Student: The target is a DUF4259 domain-containing protein.

Target sequence: MGTWGPGNFDDDTVADGLSAITDDLIAKIAEVFADEDDDTELQPDEWGGSMAPAWLEILTDIASAGRVGATFPSRSTLEEWRDRYVRVWDEYIDELEPDDDYRIERRQVIVSTFDRAVSLARERES

Starting minibinder: RYRRRELTERQRERRRRYGPMDRAELMLYLQIAEFLVYDAAPPGEREAVRERFRRYRAAVEALA

Modelled complex:
Amino acid sequence: MGTWGPGNFDDDTVADGLSAITDDLIAKIAEVFADEDDDTELQPDEWGGSMAPAWLEILTDIASAGRVGATFPSRSTLEEWRDRYVRVWDEYIDELEPDDDYRIERRQVIVSTFDRAVSLARERES
Amino acid sequence: RYRRRELTERQRERRRRYGPMDRAELMLYLQIAEFLVYDAAPPGEREAVRERFRRYRAAVEALA
Repeated sequence: MGTWGPGNFDDDTVADGLSAITDDLIAKIAEVFADEDDDTELQPDEWGGSMAPAWLEILTDIASAGRVGATFPSRSTLEEWRDRYVRVWDEYIDELEPDDDYRIERRQVIVSTFDRAVSLARERES
Repeated sequence: RYRRRELTERQRERRRRYGPMDRAELMLYLQIAEFLVYDAAPPGEREAVRERFRRYRAAVEALA
């Protein structure tokens, strides 16, 4: 039983609870990427492909608050996920005949989402 | 926007199987994320944090 301040997040028990939340988010994202030989889950109109960037954005928001206990994927894992996701997206998105503006703007959101997570992981490792 | 193809049988199955639970978990984790980001934000940025998370919640509600 450890505490280091009066805040709600200055407690080992709460830190463990936060770890459980971030571990669950990591596991949900990792499941989308689990099959290295089959990109189907990552396609832009699949449930997993739609959810993974949203889960990652939420995970990154939680971890960016800087509370003790938040776990986060390694920089190298995130770079591998980013590169694969963007490649699959680029290969398949035009099959969906997107509006030109959507295609451009969505890609920027995807890249920005992963790059933000990579930057946070880099900070955590330095 | 896109969407010109009927969903495949696999896609329909995954949406039925995972959709309701993933939507509920998104709402929960968005509430937790908003609390943490708001608490950490400088006072001048807090209104922007509320607006951002209001938009997120609206997007999740539209997944129904």

All structures and binding outcomes here are computed predictions rather than measurements. What does the binder mutation Arg1Gly do?

Tutor: Predicted affinity increases. This loop residue hydrogen-bonds to target Asp99 through its backbone, which glycine does too, so the arginine side chain seems dispensable. The contacts don't explain the gain itself. This design becomes the parent, the best so far and the base for further mutations.

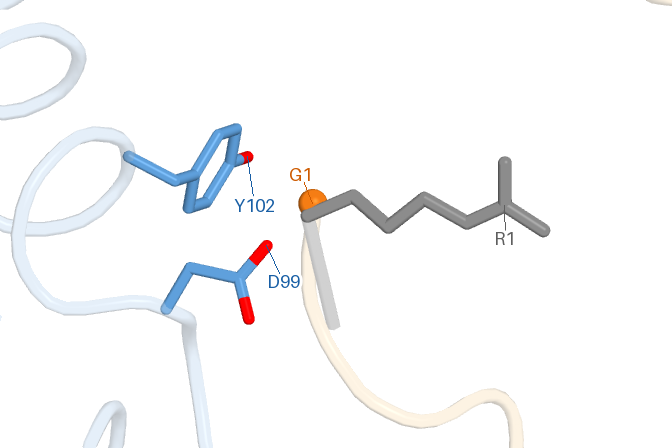
Arg1Gly near target Asp99 and Tyr102, with the old side chain gray, the new residue orange and target residues blue. Throughout, dashed lines are the polar contacts of just the one model drawn; the text goes by what most predictions agree on, which may be fewer bonds.

Student: What about Gln11Tyr/Asp22Phe/Leu26Val/Ala33Trp?

Tutor: A large predicted loss, with no reliable placement on the target. In the parent's first helix, Gln11 hydrogen-bonds to target Glu46, Asp22 pairs with target Lys28, Leu26 rests against target Met51, Trp55 and Ile58, and Ala33 meets target Ile62. The new aromatics may crowd this face, but no mutation is isolated.

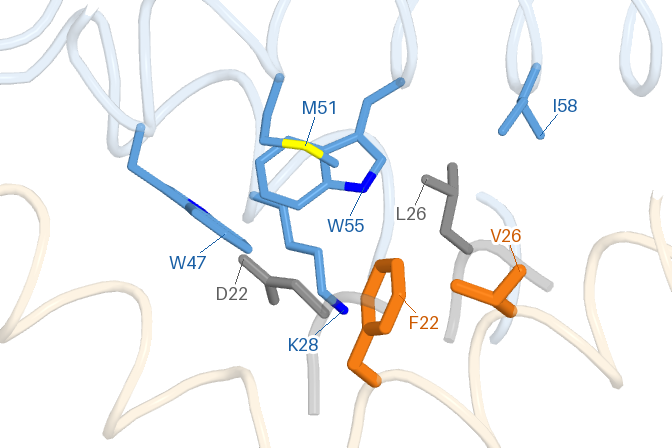
Asp22Phe/Leu26Val with target Lys28, Trp47, Met51, Trp55 and Ile58.

Student: And Arg5Leu/Tyr29Trp?

Tutor: Predicted affinity decreases sharply, and the binding mode becomes uncertain. The parent's loop residue Arg5 forms a salt bridge with target Asp45, which leucine cannot do. Its helical Tyr29 lies against target Ile21 and Leu25 and hydrogen-bonds to Asp24, a site tryptophan may fit poorly.

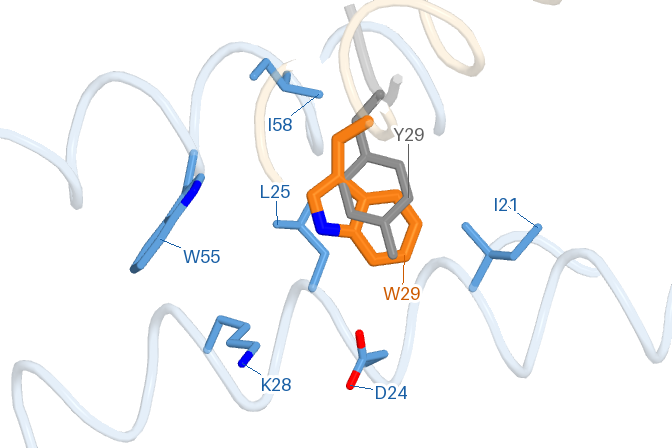
Tyr29Trp with target Ile21, Asp24 and Leu25.

Student: How does Tyr2Gly/Arg14Tyr/Asp22Asn/Ile32Ala fare?

Tutor: It is predicted to impair binding severely, and no convincing complex emerges. Glycine removes the ring that sits against target Leu96, Pro98 and Tyr102, while binder positions 14 and 22 lose the charges that pair with target Glu41 and Lys28. Binder Ile32 only grazes the target in the parent. The blame can't be apportioned.

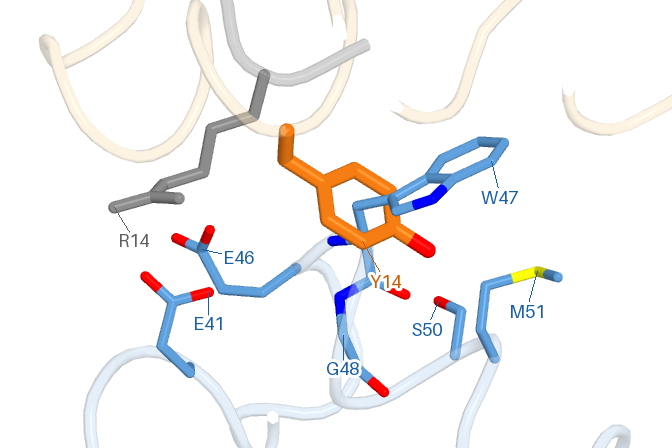
Arg14Tyr, overlaid on the parent's pose, near target Glu41, Glu46 and Trp47.

Student: What happens with Arg3Lys/Arg10Tyr/Phe35Ile/Leu36Glu?

Tutor: Predicted affinity decreases greatly, leaving the binder's position unresolved. Parent Arg3 pairs with target Glu97, and Arg10 with target Glu41 and Glu46. Binder Phe35 and Leu36 cover target Phe9, so putting glutamate against that nonpolar patch is one plausible cost.

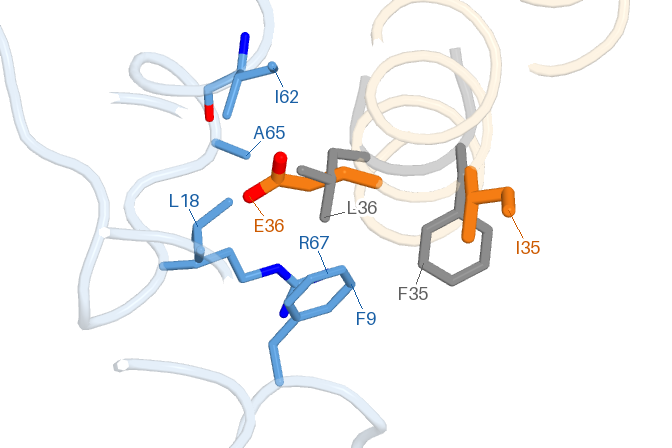
Phe35Ile/Leu36Glu with target Phe9, Leu18 and Ile62.

Student: And Leu7Pro/Asp22Leu?

Tutor: On this parent, a large predicted loss, without a dependable bound structure. Binder Leu7, in the loop, has no lasting target contact, though proline would restrict its backbone. Leucine at 22 gives up a salt bridge to target Lys28 and a hydrogen bond to target Trp47. Either mutation, or their combination, could be responsible.

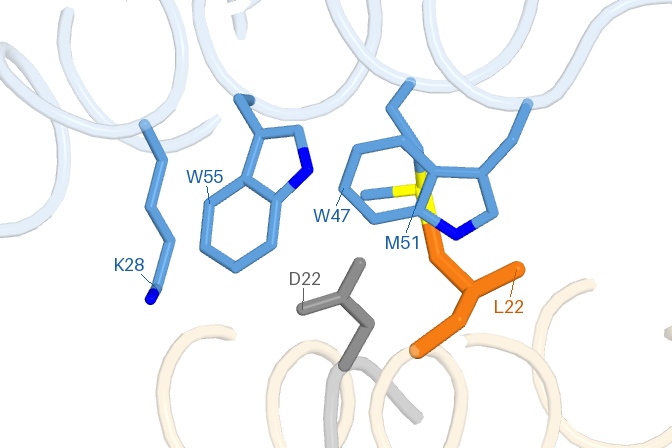
Asp22Leu with target Lys28, Trp47, Met51 and Trp55.

Student: What does Arg14Leu/Ala33Leu do?

Tutor: It is predicted to impair binding badly, with no clear docking arrangement. Leucine cannot replace binder Arg14's salt bridge to target Glu41, and it may be too bulky where binder Ala33 meets target Ile62.

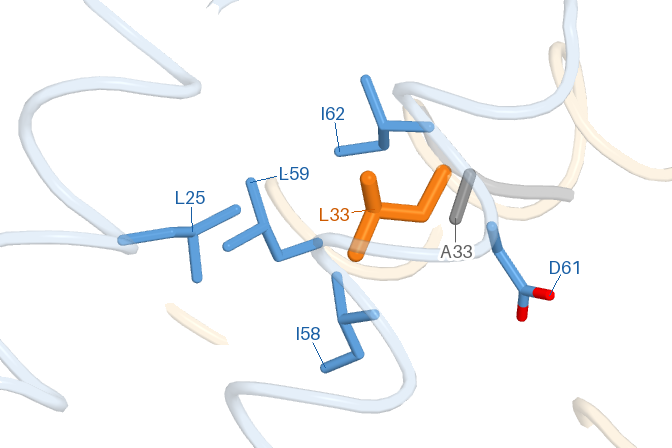
Ala33Leu, overlaid on the parent's pose, near target Ile58, Asp61 and Ile62.

Student: What about Arg10Val alone?

Tutor: Predicted affinity decreases. Arg10, early in the binder's first helix, forms salt bridges with target Glu41 and Glu46, whereas valine keeps no consistent contact. This acidic patch appears to favor a long, positive side chain.

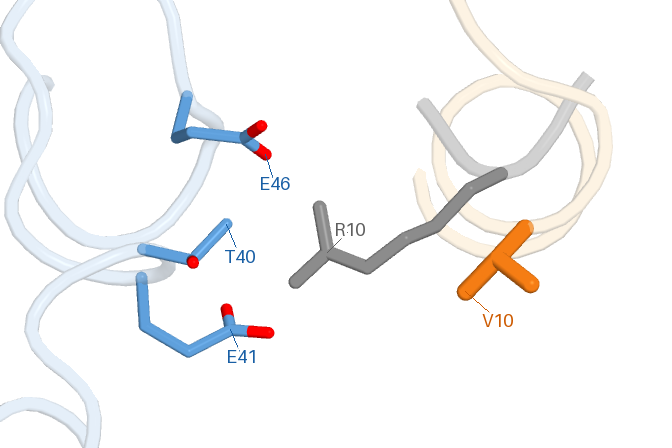
Arg10Val with target Thr40, Glu41 and Glu46.

Student: And Arg10Tyr?

Tutor: Here the predicted loss is large. Tyrosine forfeits the same salt bridges and only brushes target Glu41, although binder Tyr2 gains contact with target Asp45. Lost charge probably hurts both substitutions, but the contacts don't show why tyrosine fares worse.

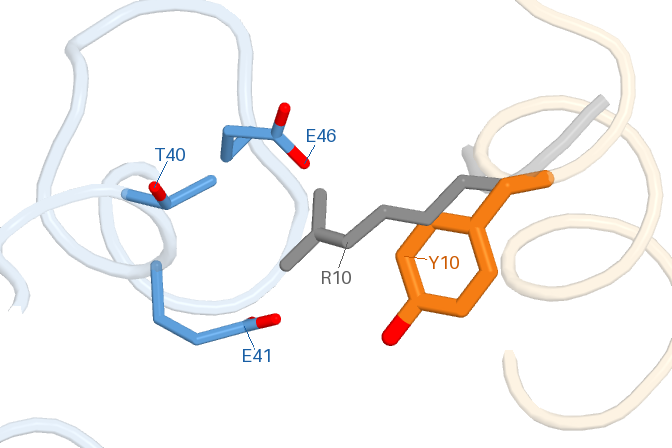
Arg10Tyr with target Thr40, Glu41 and Glu46.

Student: How about Asp22Gln/Tyr29Trp?

Tutor: Predicted affinity decreases steeply, and the modelled complex is unreliable. Glutamine lacks the charge that pairs with target Lys28, and tryptophan lacks tyrosine's hydroxyl, the likely partner of target Asp24. Both designs containing Tyr29Trp fare badly, which casts suspicion on it, though neither tests it alone.

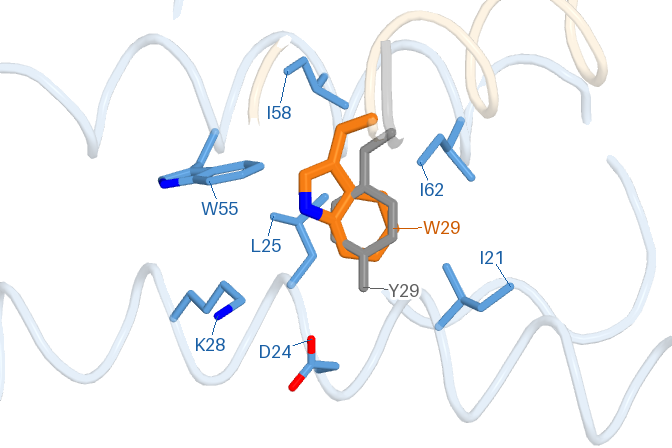
Tyr29Trp with target Ile21, Asp24, Leu25 and Lys28.

Student: What comes of Arg3Ala/Arg10Leu/Arg15Ala?

Tutor: A heavy predicted loss, with no settled binding mode. The mutations remove Arg3's salt bridge to target Glu97, Arg10's to target Glu41 and Glu46, and the Arg15 side chain that reaches target Trp47 and the Asp45 backbone. Shedding positive charge beside so acidic a surface is probably costly. The parent still carries only Arg1Gly.

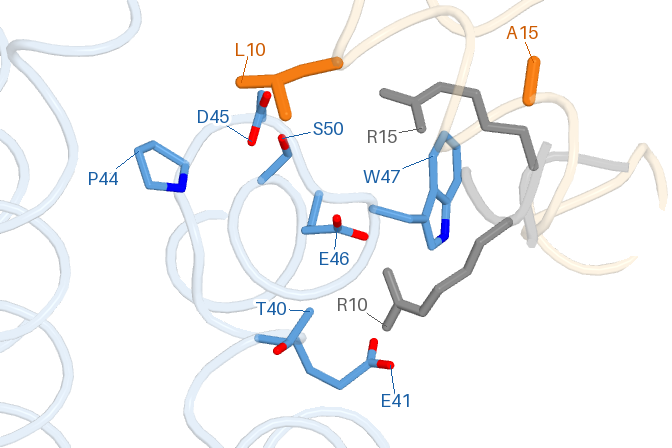
Arg10Leu/Arg15Ala, overlaid on the parent's pose, near target Glu41, Asp45, Glu46 and Trp47.

Student: And Tyr2Phe/Arg5Lys/Phe35Val?

Tutor: This is predicted to impair binding. Binder Phe2 keeps tyrosine's contacts with target Leu96, Pro98 and Tyr102 and adds Asp45. However, Lys5 loses arginine's hold on target Asp45 and Leu96, and Val35 falls short of target Phe9. Those losses suggest that preserving charge or hydrophobicity is insufficient without the reach and shape.

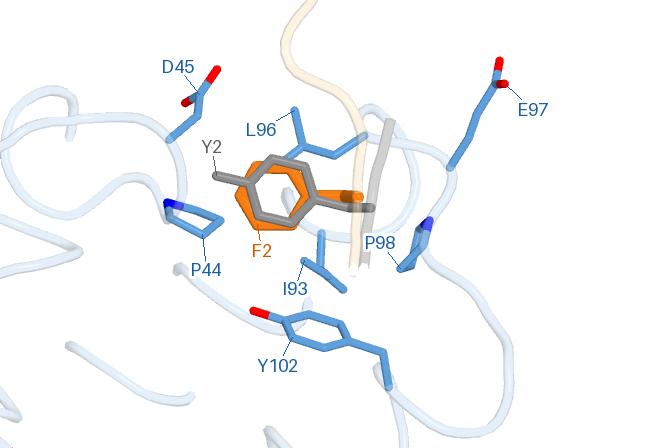
Tyr2Phe with target Asp45, Leu96, Pro98 and Tyr102.

Student: What does Arg57Lys do?

Tutor: Predicted affinity increases, making this the parent. Neither residue steadily touches the target from this spot in the second helix. Elsewhere, binder Arg10 gains contact with target Thr40, and a hydrogen bond to the target's Asp45 backbone passes from binder Arg15 to Gln11. The effect seems indirect, and its cause is unclear.

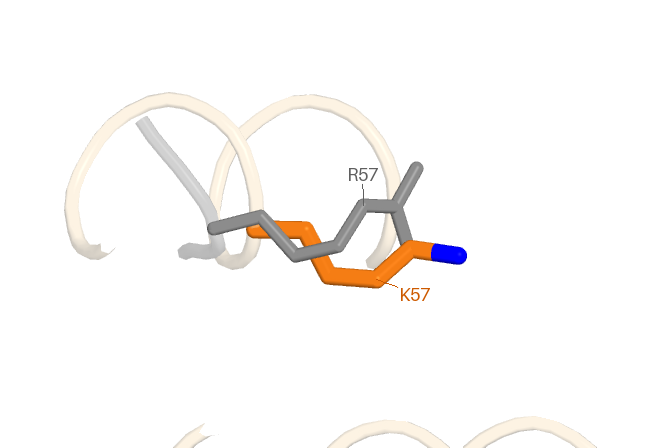
Arg57Lys, with no target residue close enough to draw.

Student: How does Ala24Pro/Asp39Glu/Tyr56Lys fare?

Tutor: It brings a predicted gain, and all three mutations are kept. In the second helix, Tyr56 hydrogen-bonds to target Glu57, whereas Lys56 forms salt bridges with target Glu57 and Asp61. Binder Arg52 meanwhile loses its bridge to that glutamate. In the first helix, position 24 still has no stable contact, and Glu39 only skims target Arg67, aspartate's salt-bridge partner. Binder Arg3, Tyr18 and Arg23 also gain packing. Lysine's charge match is a plausible contributor, but it isn't tested separately.

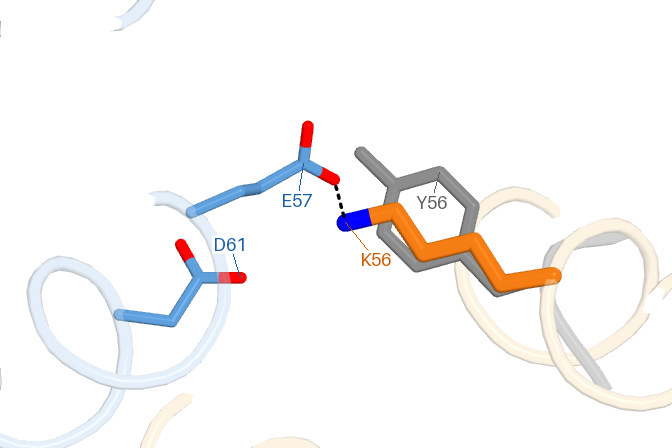
Tyr56Lys with target Glu57 and Asp61.

Student: What about Thr8Ser/Asp22Leu/Arg23Lys/Gln31Asp?

Tutor: It is predicted to improve binding and becomes the parent. In the loop, Ser8 makes a hydrogen bond to target Glu46 that threonine lacks. Leu22 trades aspartate's polar bonds and its contact with target Trp55 for nonpolar packing against target Trp47 and Met51. Lys23 loses arginine's contact with that Trp47, and position 31 remains unengaged. Asp22Leu also appears in the unsuccessful Leu7Pro/Asp22Leu design, so its effect may depend on the surrounding sequence.

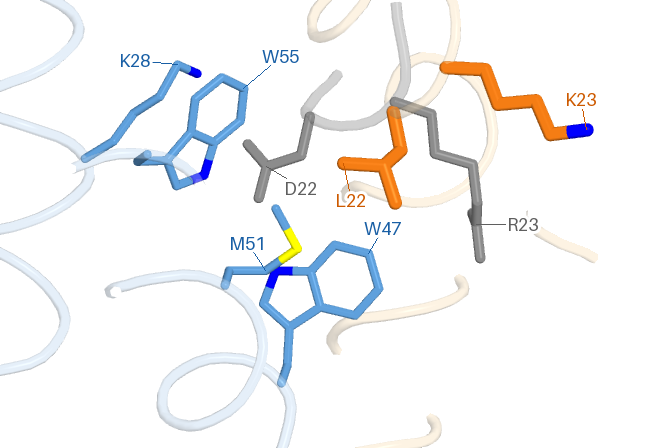
Asp22Leu/Arg23Lys with target Lys28, Trp47, Met51 and Trp55.

Student: And Leu7Pro/Met27Arg?

Tutor: Predicted affinity increases, and both are kept. Neither position holds a target contact before or after. Binder Gln11 swaps packing against target Glu46 for a backbone hydrogen bond, and binder Tyr18 gains a hydrogen bond to target Glu31. Proline may shape the loop, but the contacts don't explain why Pro7 and Leu22 are tolerated together in this background.

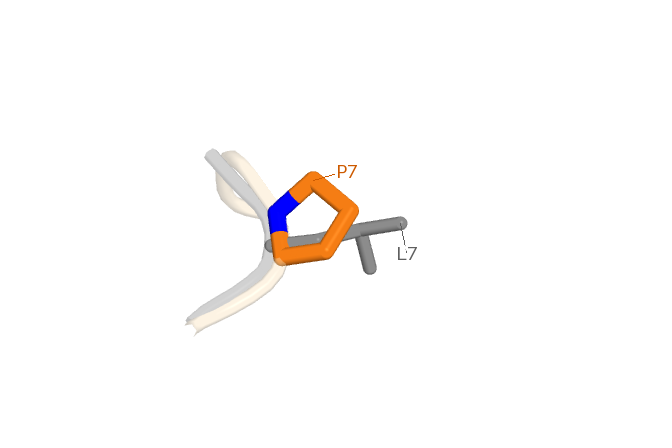
Leu7Pro, with no target residue close enough to draw.

Student: Which design is best overall?

Tutor: That last one, with a confidently modelled interface and a large predicted gain over the start. It carries Arg1Gly/Leu7Pro/Thr8Ser/Asp22Leu/Arg23Lys/Ala24Pro/Met27Arg/Gln31Asp/Asp39Glu/Tyr56Lys/Arg57Lys.

Final sequence: GYRRREPSERQRERRRRYGPMLKPELRLYLDIAEFLVYEAAPPGEREAVRERFRRKKAAVEALA

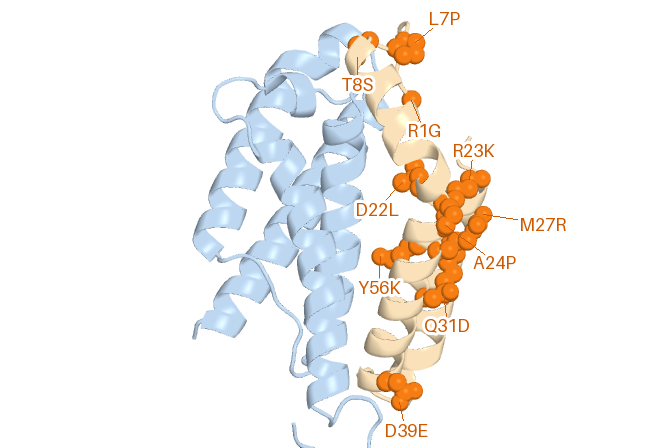
The final complex, with the target pale blue, the binder pale orange and side chains that differ from the start as orange spheres.

Student: So what does this target want from a binder?

Tutor: The predictions favor positive side chains facing its acidic patches. Binder Arg10, beside target Glu41, has the most direct support. Binder Arg3, Arg5 and Arg14 pair with target Glu97, Asp45 and Glu41 respectively, while Arg52 and Lys56 meet target Asp61.

They also favor a nonpolar face on the first helix: binder Leu22, Leu26, Tyr29, Leu30, Ala33, Phe35 and Leu36, running from target Trp47 past Trp55 and Ile62 to Phe9. In the binder's loop, an aromatic ring suits position 2, glycine suffices at 1, and Ser8 adds a hydrogen bond.

They disfavor replacing Arg10 with an uncharged residue. More tentatively, since these mutations come in groups, they disfavor stripping the other interface arginines, enlarging Tyr29 or Ala33, shrinking Phe35, and putting a charge at Leu36.